The binder covered a surface of the target, a UspA domain-containing protein from Halobacteria, built around the exposed edge of a β-sheet. On one side of that edge lay a helix bearing both aromatic and charged side chains, and on the other an arginine-rich helix running into a loop.

Target sequence: MYDHILLPTDGSVGVDRAIDHAIDAAARYGATLHVLYVVDGGVVNAYSGDEFVDGAEGAEETLEETGREAIDAVAALADDAGVEAVTAMRYGAPHEEILRYIDEEDVDLTVMGSKTRSGDYRRMLGSVTERVSRQSTAPVSIVKTTVEA

Starting sequence of the 64-residue minibinder: PPRRNLALFAIEDGGDYNIYLRPRTDDDDVGIDDDDILVFKISLSGVTHLQVFDIMYKIFKKYV

Folding the sequences together gives this model.
Amino acid sequence: MYDHILLPTDGSVGVDRAIDHAIDAAARYGATLHVLYVVDGGVVNAYSGDEFVDGAEGAEETLEETGREAIDAVAALADDAGVEAVTAMRYGAPHEEILRYIDEEDVDLTVMGSKTRSGDYRRMLGSVTERVSRQSTAPVSIVKTTVEA
Amino acid sequence: PPRRNLALFAIEDGGDYNIYLRPRTDDDDVGIDDDDILVFKISLSGVTHLQVFDIMYKIFKKYV
């Protein structure tokens, strides 16, 4: 059935419906949950401006800390549910690194959140989810997440 | 041997799951299109998201 389930995270900390669905699936199927954060080089460059050495390092370190907190929080939720979780951090364009991870780790289900406000499913597909859902060799579930504070 | 060039995805919004097949491609210029084929529609009021994943697996093995 499913043996390797991928949950890419955007660095947000907290419980959302995509996390719940991924953990429930991993528990049901006895699958390993892979919790992945991608440090986006495009975001690092935007913060750094023209200072590639010092500024880029500082922005990257901040994103790494944010991502580590987020994936550790998901891993703790997985542990509470009795789910084996593997955490990973990758560097690059998010859709490219997600697709590479799917291939390298033999991912057979990806569960992704979408924070778009539109009810039209086409508009729920942001750049990353559109590319992953079109290029993945394994099933992708896209879950609308609540964006209420 | 010939292989299908399809991708399987599902969208969950407000307790409804829709399962689609679409052409699998690495072309970023494929913007909004209507190549998506709705294969199955489920309201979660009577089923869980786990039953959706069971259905997705079966569709994947059959068509992809």

In the starting design, the binder's first strand paired with the backbone of target Val140, Ile142 and Lys144. Its helix lay against target Ala25, Tyr29 and Pro139, and an acidic loop reached toward target Arg131 and Arg134. All structures and outcomes here came from computation, not experiment. Each trial mutated the working design, meaning the best binder found up to that point.

## Trial 1: His49Tyr

His49, in the binder's helix, rested against target His21 and Asp24 and hydrogen-bonded to the latter. His49Tyr against the working design was a tie in predicted binding. Tyrosine kept the same contacts, suggesting that either polar ring could do the job. His49 stayed.

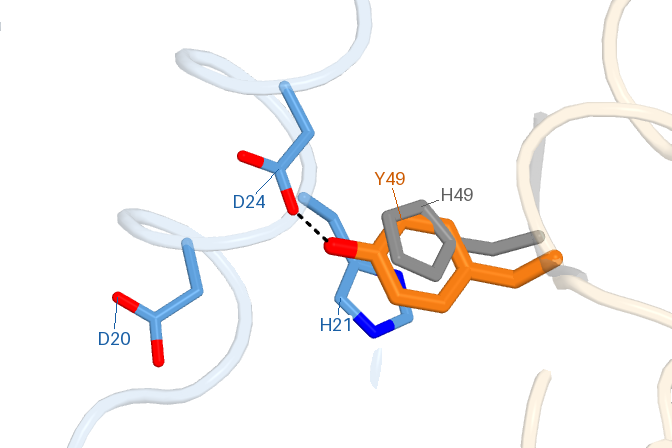
His49Tyr, with the old side chain in gray, the new one in orange, and target Asp20, His21 and Asp24 in blue. Throughout, dashed lines are the polar contacts of just the one model drawn; some don't hold up in repeat predictions, and the text doesn't count them.

## Trial 2: Phe60Tyr

Farther along the binder's helix, Phe60 covered the target loop at Thr137, Ala138 and Pro139. Checked in silico, Phe60Tyr looked like a wash and was not kept. Tyrosine hydrogen-bonded to the backbone of target Thr137 but packed only against Pro139, so the new bond may just have offset the lost packing.

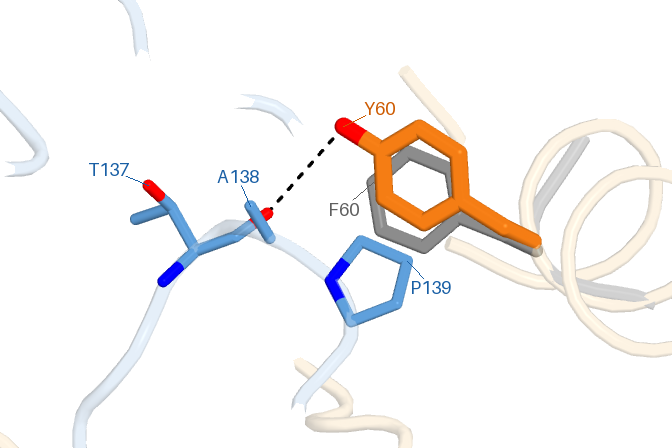
Phe60Tyr beside target Thr137, Ala138 and Pro139.

## Trial 3: Glu12Leu

Glu12, in the binder's first strand, formed a salt bridge with target Arg17, touched Val143 and made backbone hydrogen bonds to Ile142 and Lys144. The predicted binding outlook for Glu12Leu was positive, and it joined the working design.

Leucine retained only the backbone bonds. Binder Asp13 also lost its salt bridge to target Lys144, and binder Tyr17 let go of target His21. In exchange, binder Phe53 and Met56 gained packing against target Ser141 and Pro139, respectively. Exposed salt bridges often contribute little because water competes for the charges, so a better-seated helix may have outweighed the losses.

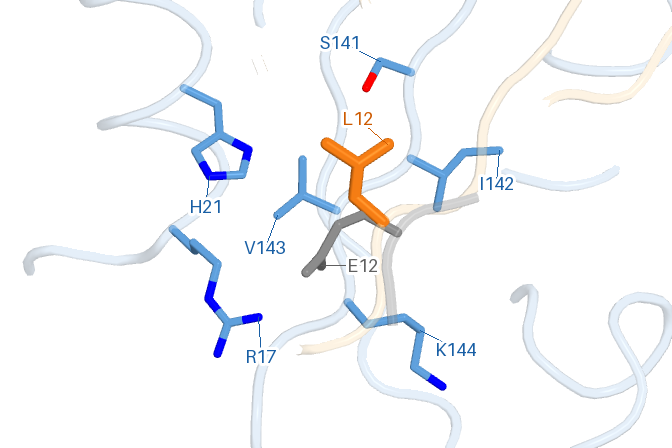
Glu12Leu with target Arg17, His21 and the strand from Ser141 to Lys144.

## Trial 4: Phe60Tyr

With Leu12 in place, binder Phe60 touched target Ala138 and Pro139. The computed binding call for Phe60Tyr was no change, and phenylalanine stayed. Tyrosine contacted only target Pro139, and its hydroxyl found no steady partner across the interface.

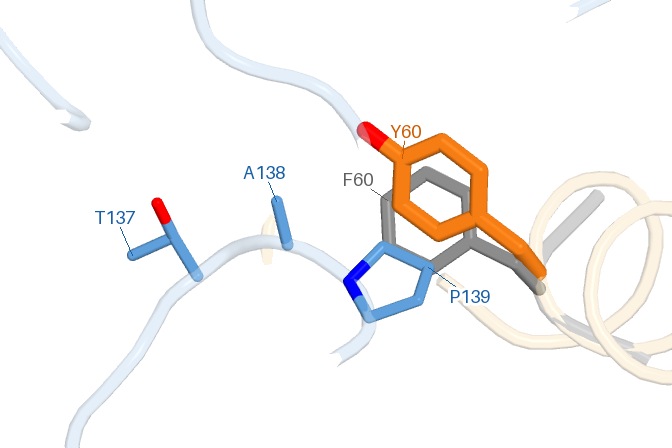
Phe60Tyr at the target loop formed by Thr137, Ala138 and Pro139.

## Trial 5: His49Tyr

Binder His49 still sat against target His21 and Asp24. With His49Tyr swapped in, the binder was predicted to bind much like the working design, which stood unchanged. Tyrosine again preserved the packing and the hydrogen bond to target Asp24, so the larger ring apparently added nothing useful.

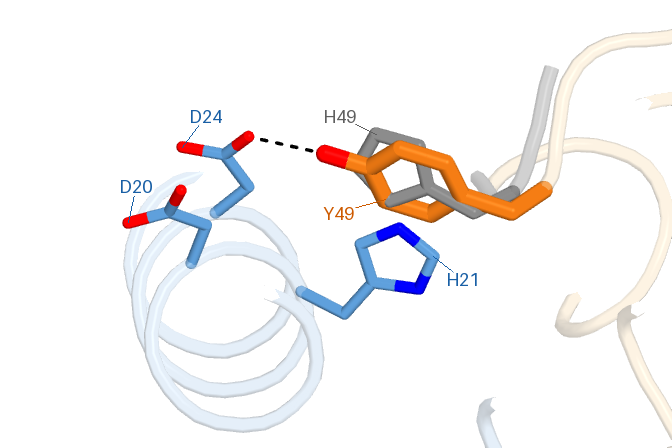
His49Tyr near target Asp20, His21 and Asp24.

## Trial 6: Phe9Tyr and Leu12Glu

In the binder's first strand, Phe9 touched target Tyr121, Ser133, Val140 and Ile142, while Leu12 paired with the backbone of target Ile142 and Lys144. Phe9Tyr with Leu12Glu, set against the working design, gave a predicted tie, and neither was kept.

Tyr9 touched only target Ser133 and Val140. Glu12 recovered its salt bridge to target Arg17 but lost the backbone bond to Lys144. Since leucine had earlier been favored over glutamate, Tyr9 may have compensated for the reversion.

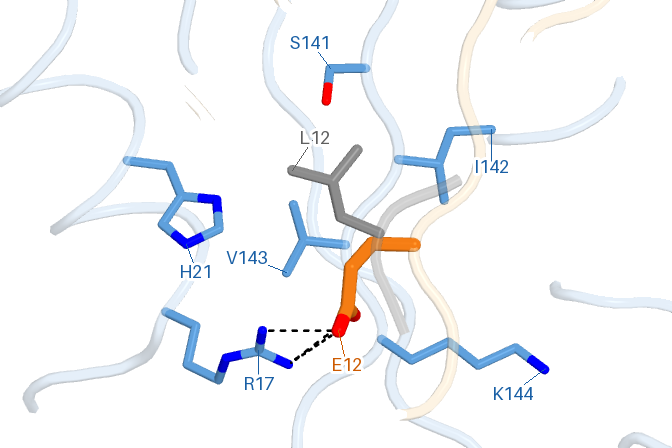
Leu12Glu with target Arg17, His21 and Ser141 through Lys144.

## Trial 7: Ala10Val

Binder Ala10 held target Val140 and Ile142 through backbone hydrogen bonds. In the model, Ala10Val came out about even, and alanine stayed. Valine, a natural fit for β-strands, kept both bonds and added contact with target Ser141. This position probably contributed mainly through its backbone.

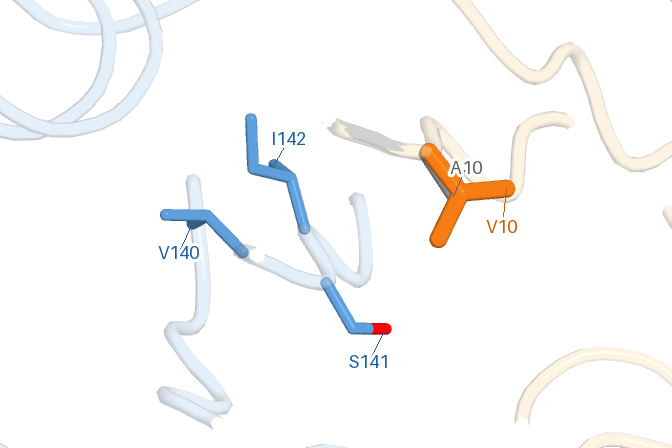
Ala10Val opposite target Val140, Ser141 and Ile142.

## Trial 8: Asp13Tyr

Asp13, on the same binder strand, lay against target Met124 and Lys144. The modelled binding outlook for Asp13Tyr was neutral, so it was dropped. Tyrosine stayed on target Lys144 and reached Thr146 with a hydrogen bond, while binder Phe9 and Tyr20 lost touch with target Tyr121. These changes may have cancelled out.

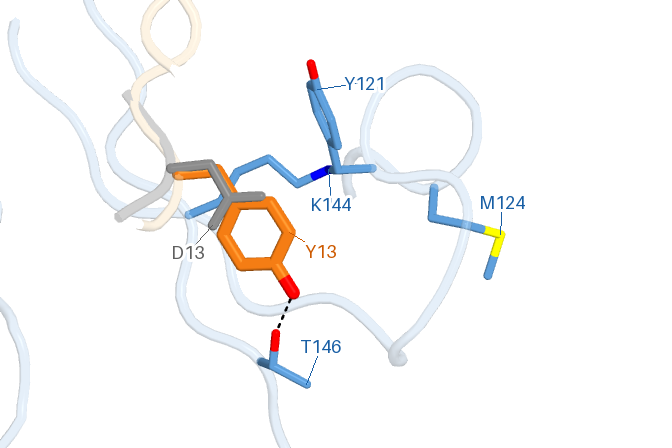
Asp13Tyr among target Tyr121, Met124, Lys144 and Thr146.

## Trial 9: Phe9Tyr and Phe60Tyr

Binder Phe9 contacted target Tyr121, Ser133, Val140 and Ile142, and binder Phe60 contacted target Ala138 and Pro139. The predicted binding call for Phe9Tyr with Phe60Tyr was a gain, and both were carried forward.

Tyr9 kept target Ser133 and Val140, and Tyr60 kept target Pro139. Binder Arg22 gained packing against target Arg134, but several contacts with target Tyr121 and Met124 disappeared, so the contacts offer no clear explanation. Phe60Tyr alone had been neutral, which points to Tyr9 or to the combination.

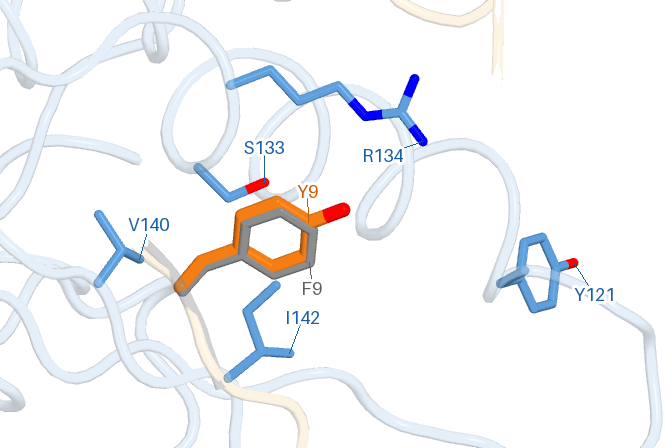
Phe9Tyr with target Tyr121, Ser133, Arg134, Val140 and Ile142.

## Trial 10: Tyr60His

Binder Tyr60 rested on target Pro139. Swapping in Tyr60His left predicted binding about level with the working design, and tyrosine stayed. Histidine kept that contact and hydrogen-bonded to the backbone of target Thr137. Aromatic rings often stack well on proline, which may be why all three tried here served similarly.

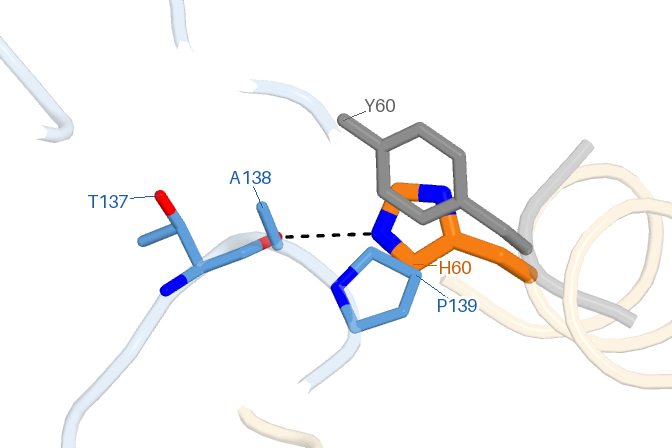
Tyr60His beside target Thr137, Ala138 and Pro139.

## Trial 11: Asp34Glu

Asp34, in the binder's acidic loop, formed a salt bridge with target Arg134 at this stage. Between Asp34Glu and the working design, the predicted binding advantage went to the working design by a wide margin. Glutamate made no lasting contact with the target. Its charge was the same, so the extra methylene probably misplaced the carboxylate or altered the loop's shape.

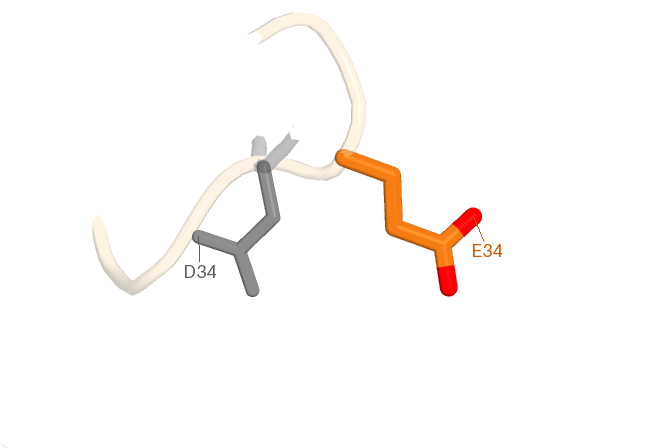
Asp34Glu, with the old binder laid onto the new pose and no target residue close enough to draw.

## Trial 12: Ile11Asp

Binder Ile11 packed against target Ile142 and Lys144 along the paired strands. Checked computationally, Ile11Asp looked like a downgrade and was discarded. Aspartate formed a salt bridge with target Lys144 but lost Ile142. The charge pair probably could not repay the loss of hydrophobic packing, and aspartate is also a poor strand former.

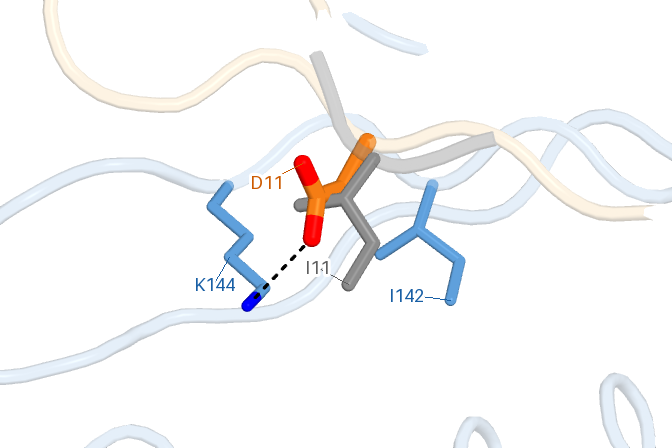
Ile11Asp opposite target Ile142 and Lys144.

## Trial 13: Leu50Lys

Leu50, in the binder's helix, nestled among target Asp24, Ala25 and Arg28, with its backbone hydrogen-bonded to target Tyr29. The predicted binding outlook for Leu50Lys was strongly negative, and leucine stayed.

Lysine kept target Arg28 and Tyr29 but lost Asp24 and Ala25, and binder Met56 came away from target Pro139. A positive charge beside an arginine, in place of a snug nonpolar side chain, likely unsettled the helix.

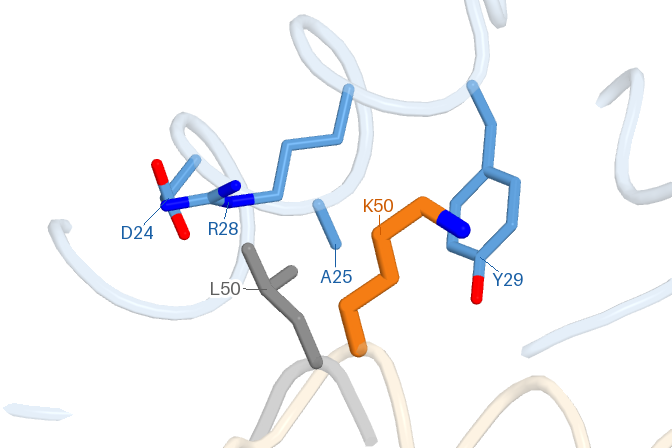
Leu50Lys against target Asp24, Ala25, Arg28 and Tyr29.

## Trial 14: Ile37Asn

Binder Ile37, a loop residue, had no consistent contact with the target. The computed binding call for Ile37Asn was a gain, and it entered the working design.

Asparagine made no steady contact either, but binder Leu12, Thr25 and Asp26 gained packing against target Val143, Arg134 and Gln135, respectively. Binder Arg22 also ceased to crowd target Arg134. The benefit was presumably indirect, through a loop arrangement with less repulsion between positive charges.

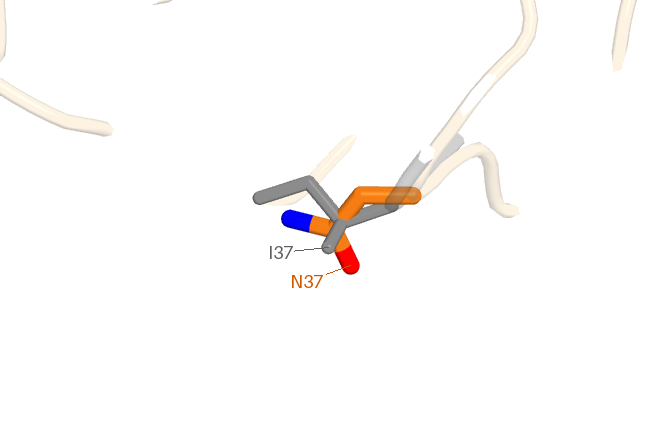
Ile37Asn, with no target residue near enough to be shown.

## Trial 15: Ile32His

Ile32, in the binder's loop, leaned on target Glu130. With Ile32His swapped in, the binder ended up weaker in the prediction, and the mutation was dropped. Histidine only grazed target Arg134. Binder Asp28 lost its salt bridges to target Arg131 and Arg134, and binder Arg22 again crowded the latter, suggesting that isoleucine had helped position the loop.

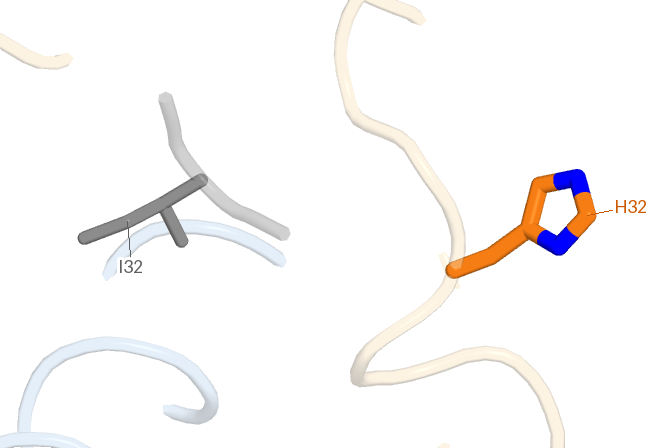
Ile32His, with the old binder superimposed on the new pose and no target residue in drawing range.

## Trial 16: Ile32Asp

Ile32Asp put a negative charge where binder Ile32 had touched target Glu130. The predicted binding advantage lay with the working design, which was retained. Aspartate found no stable target partner, and binder Asp28 again lost both salt bridges. Repulsion from target Glu130 may have contributed, but the resemblance to histidine points more toward the loss of isoleucine itself.

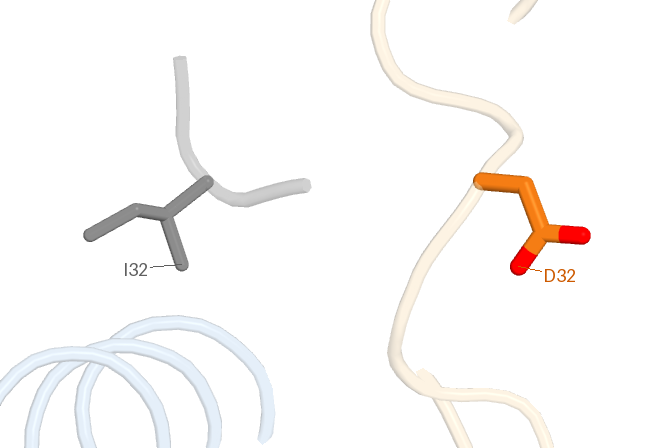
Ile32Asp, with the old binder overlaid on the new pose and no target residue close enough to show.

## Trial 17: Ile32Arg

Ile32Arg placed a positive charge at the same binder position next to target Glu130. In silico, it looked like a step down and was not kept. Arginine formed no lasting contact despite the complementary charge, and binder Asp28 lost its bridge to target Arg131. All three replacements brought binder Arg22 back near target Arg134, consistent with a loop that relied on a nonpolar residue here for its shape.

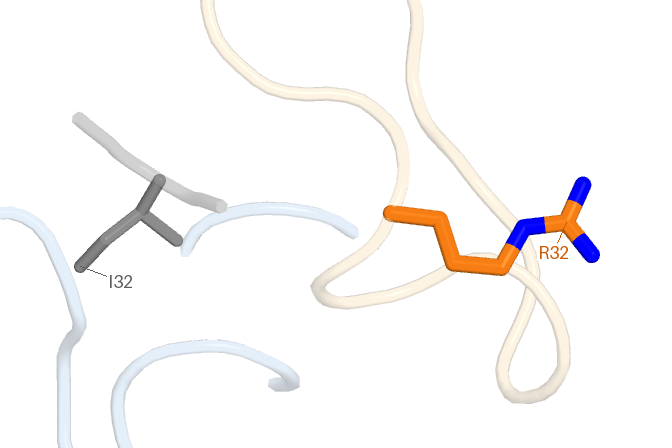
Ile32Arg, with the old binder laid over the new pose and no target residue near enough to draw.

## Trial 18: Ile11Val and Arg24Glu

Binder Ile11 now packed against target Lys144, and binder Arg24 against target Gln135. The computed binding outlook for Ile11Val with Arg24Glu was negative, and neither was kept. Glu24 still touched target Gln135, whereas the shorter Val11 only brushed target Ile142 and Lys144. Looser strand packing is a plausible cause, but it cannot be separated from the charge reversal.

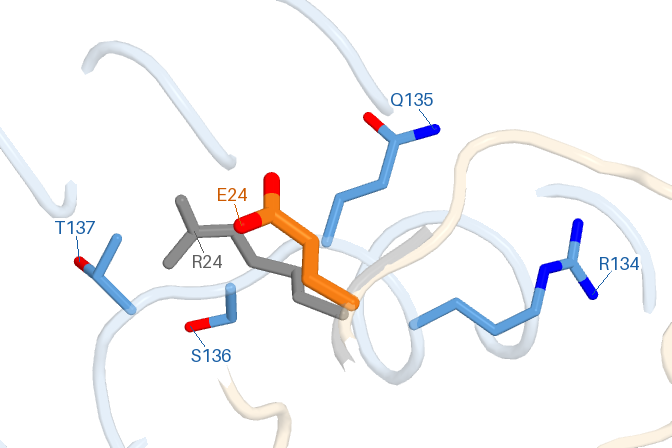
Arg24Glu beside target Arg134, Gln135, Ser136 and Thr137.

## Trial 19: Ile11Trp

Ile11Trp put a bulky ring where binder Ile11 met target Lys144. The predicted binding call was a loss, so isoleucine stayed. Tryptophan touched the same lysine, leaving the result unexplained by contacts. Isoleucine's size and β-branched shape may simply have suited this strand better.

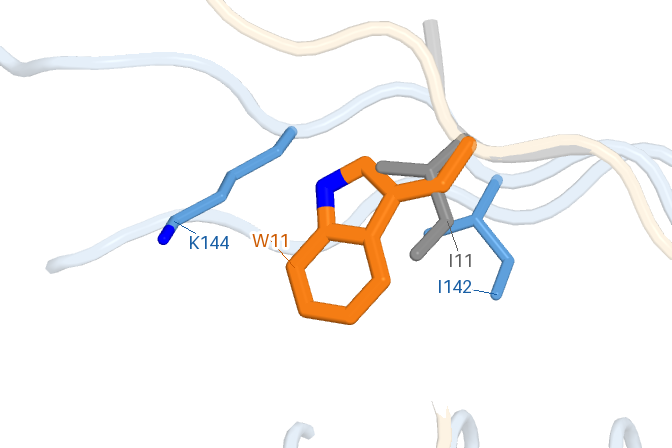
Ile11Trp next to target Ile142 and Lys144.

## The final design

The best design overall came from trial 14 and carried Phe9Tyr, Glu12Leu, Ile37Asn and Phe60Tyr. It was predicted to bind far better than the starting design, and its interface was modelled with confidence.

Final sequence: PPRRNLALYAILDGGDYNIYLRPRTDDDDVGIDDDDNLVFKISLSGVTHLQVFDIMYKIYKKYV

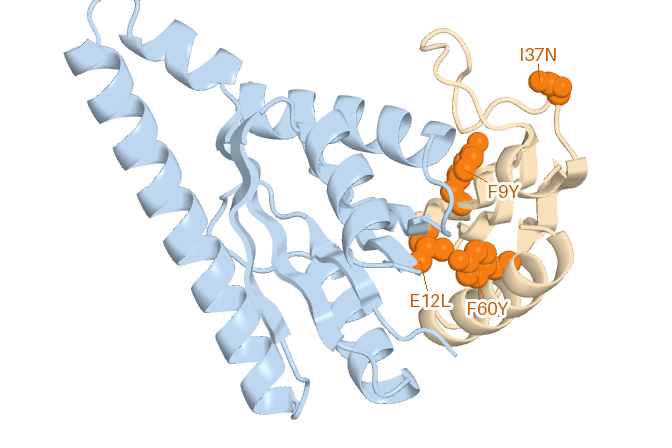
The final complex, with the target in pale blue, the binder in pale orange and the side chains that differ from the start as orange spheres.

## What this target wants

The predictions favor a binder strand that extends the target's sheet, with binder positions 8, 10 and 12 bonding to the backbone of target Val140, Ile142 and Lys144. Along the binder strand they favor isoleucine at 11, leucine over glutamate at 12, and tyrosine at 9, at least alongside Tyr60. Alanine and valine both served at 10.

On the binder's helix, they favor leucine at 50 against target Ala25, and accept histidine or tyrosine at 49 and any of the three rings tried at 60. Binder Phe53, Asp54 and Tyr57 also lined the interface, around target Tyr2, Arg28 and Tyr29, but were never varied.

In the binder's loop, they favor isoleucine at 32, aspartate at 34 and asparagine at 37, with binder Asp28 paired to target Arg131 and Arg134 and binder Arg22 held clear. They argue most strongly against lysine at 50 and glutamate at 34, and also against polar or charged residues at 32 and aspartate or tryptophan at 11. Overall, they favor preserving packing and loop shape over adding an isolated hydrogen bond or salt bridge.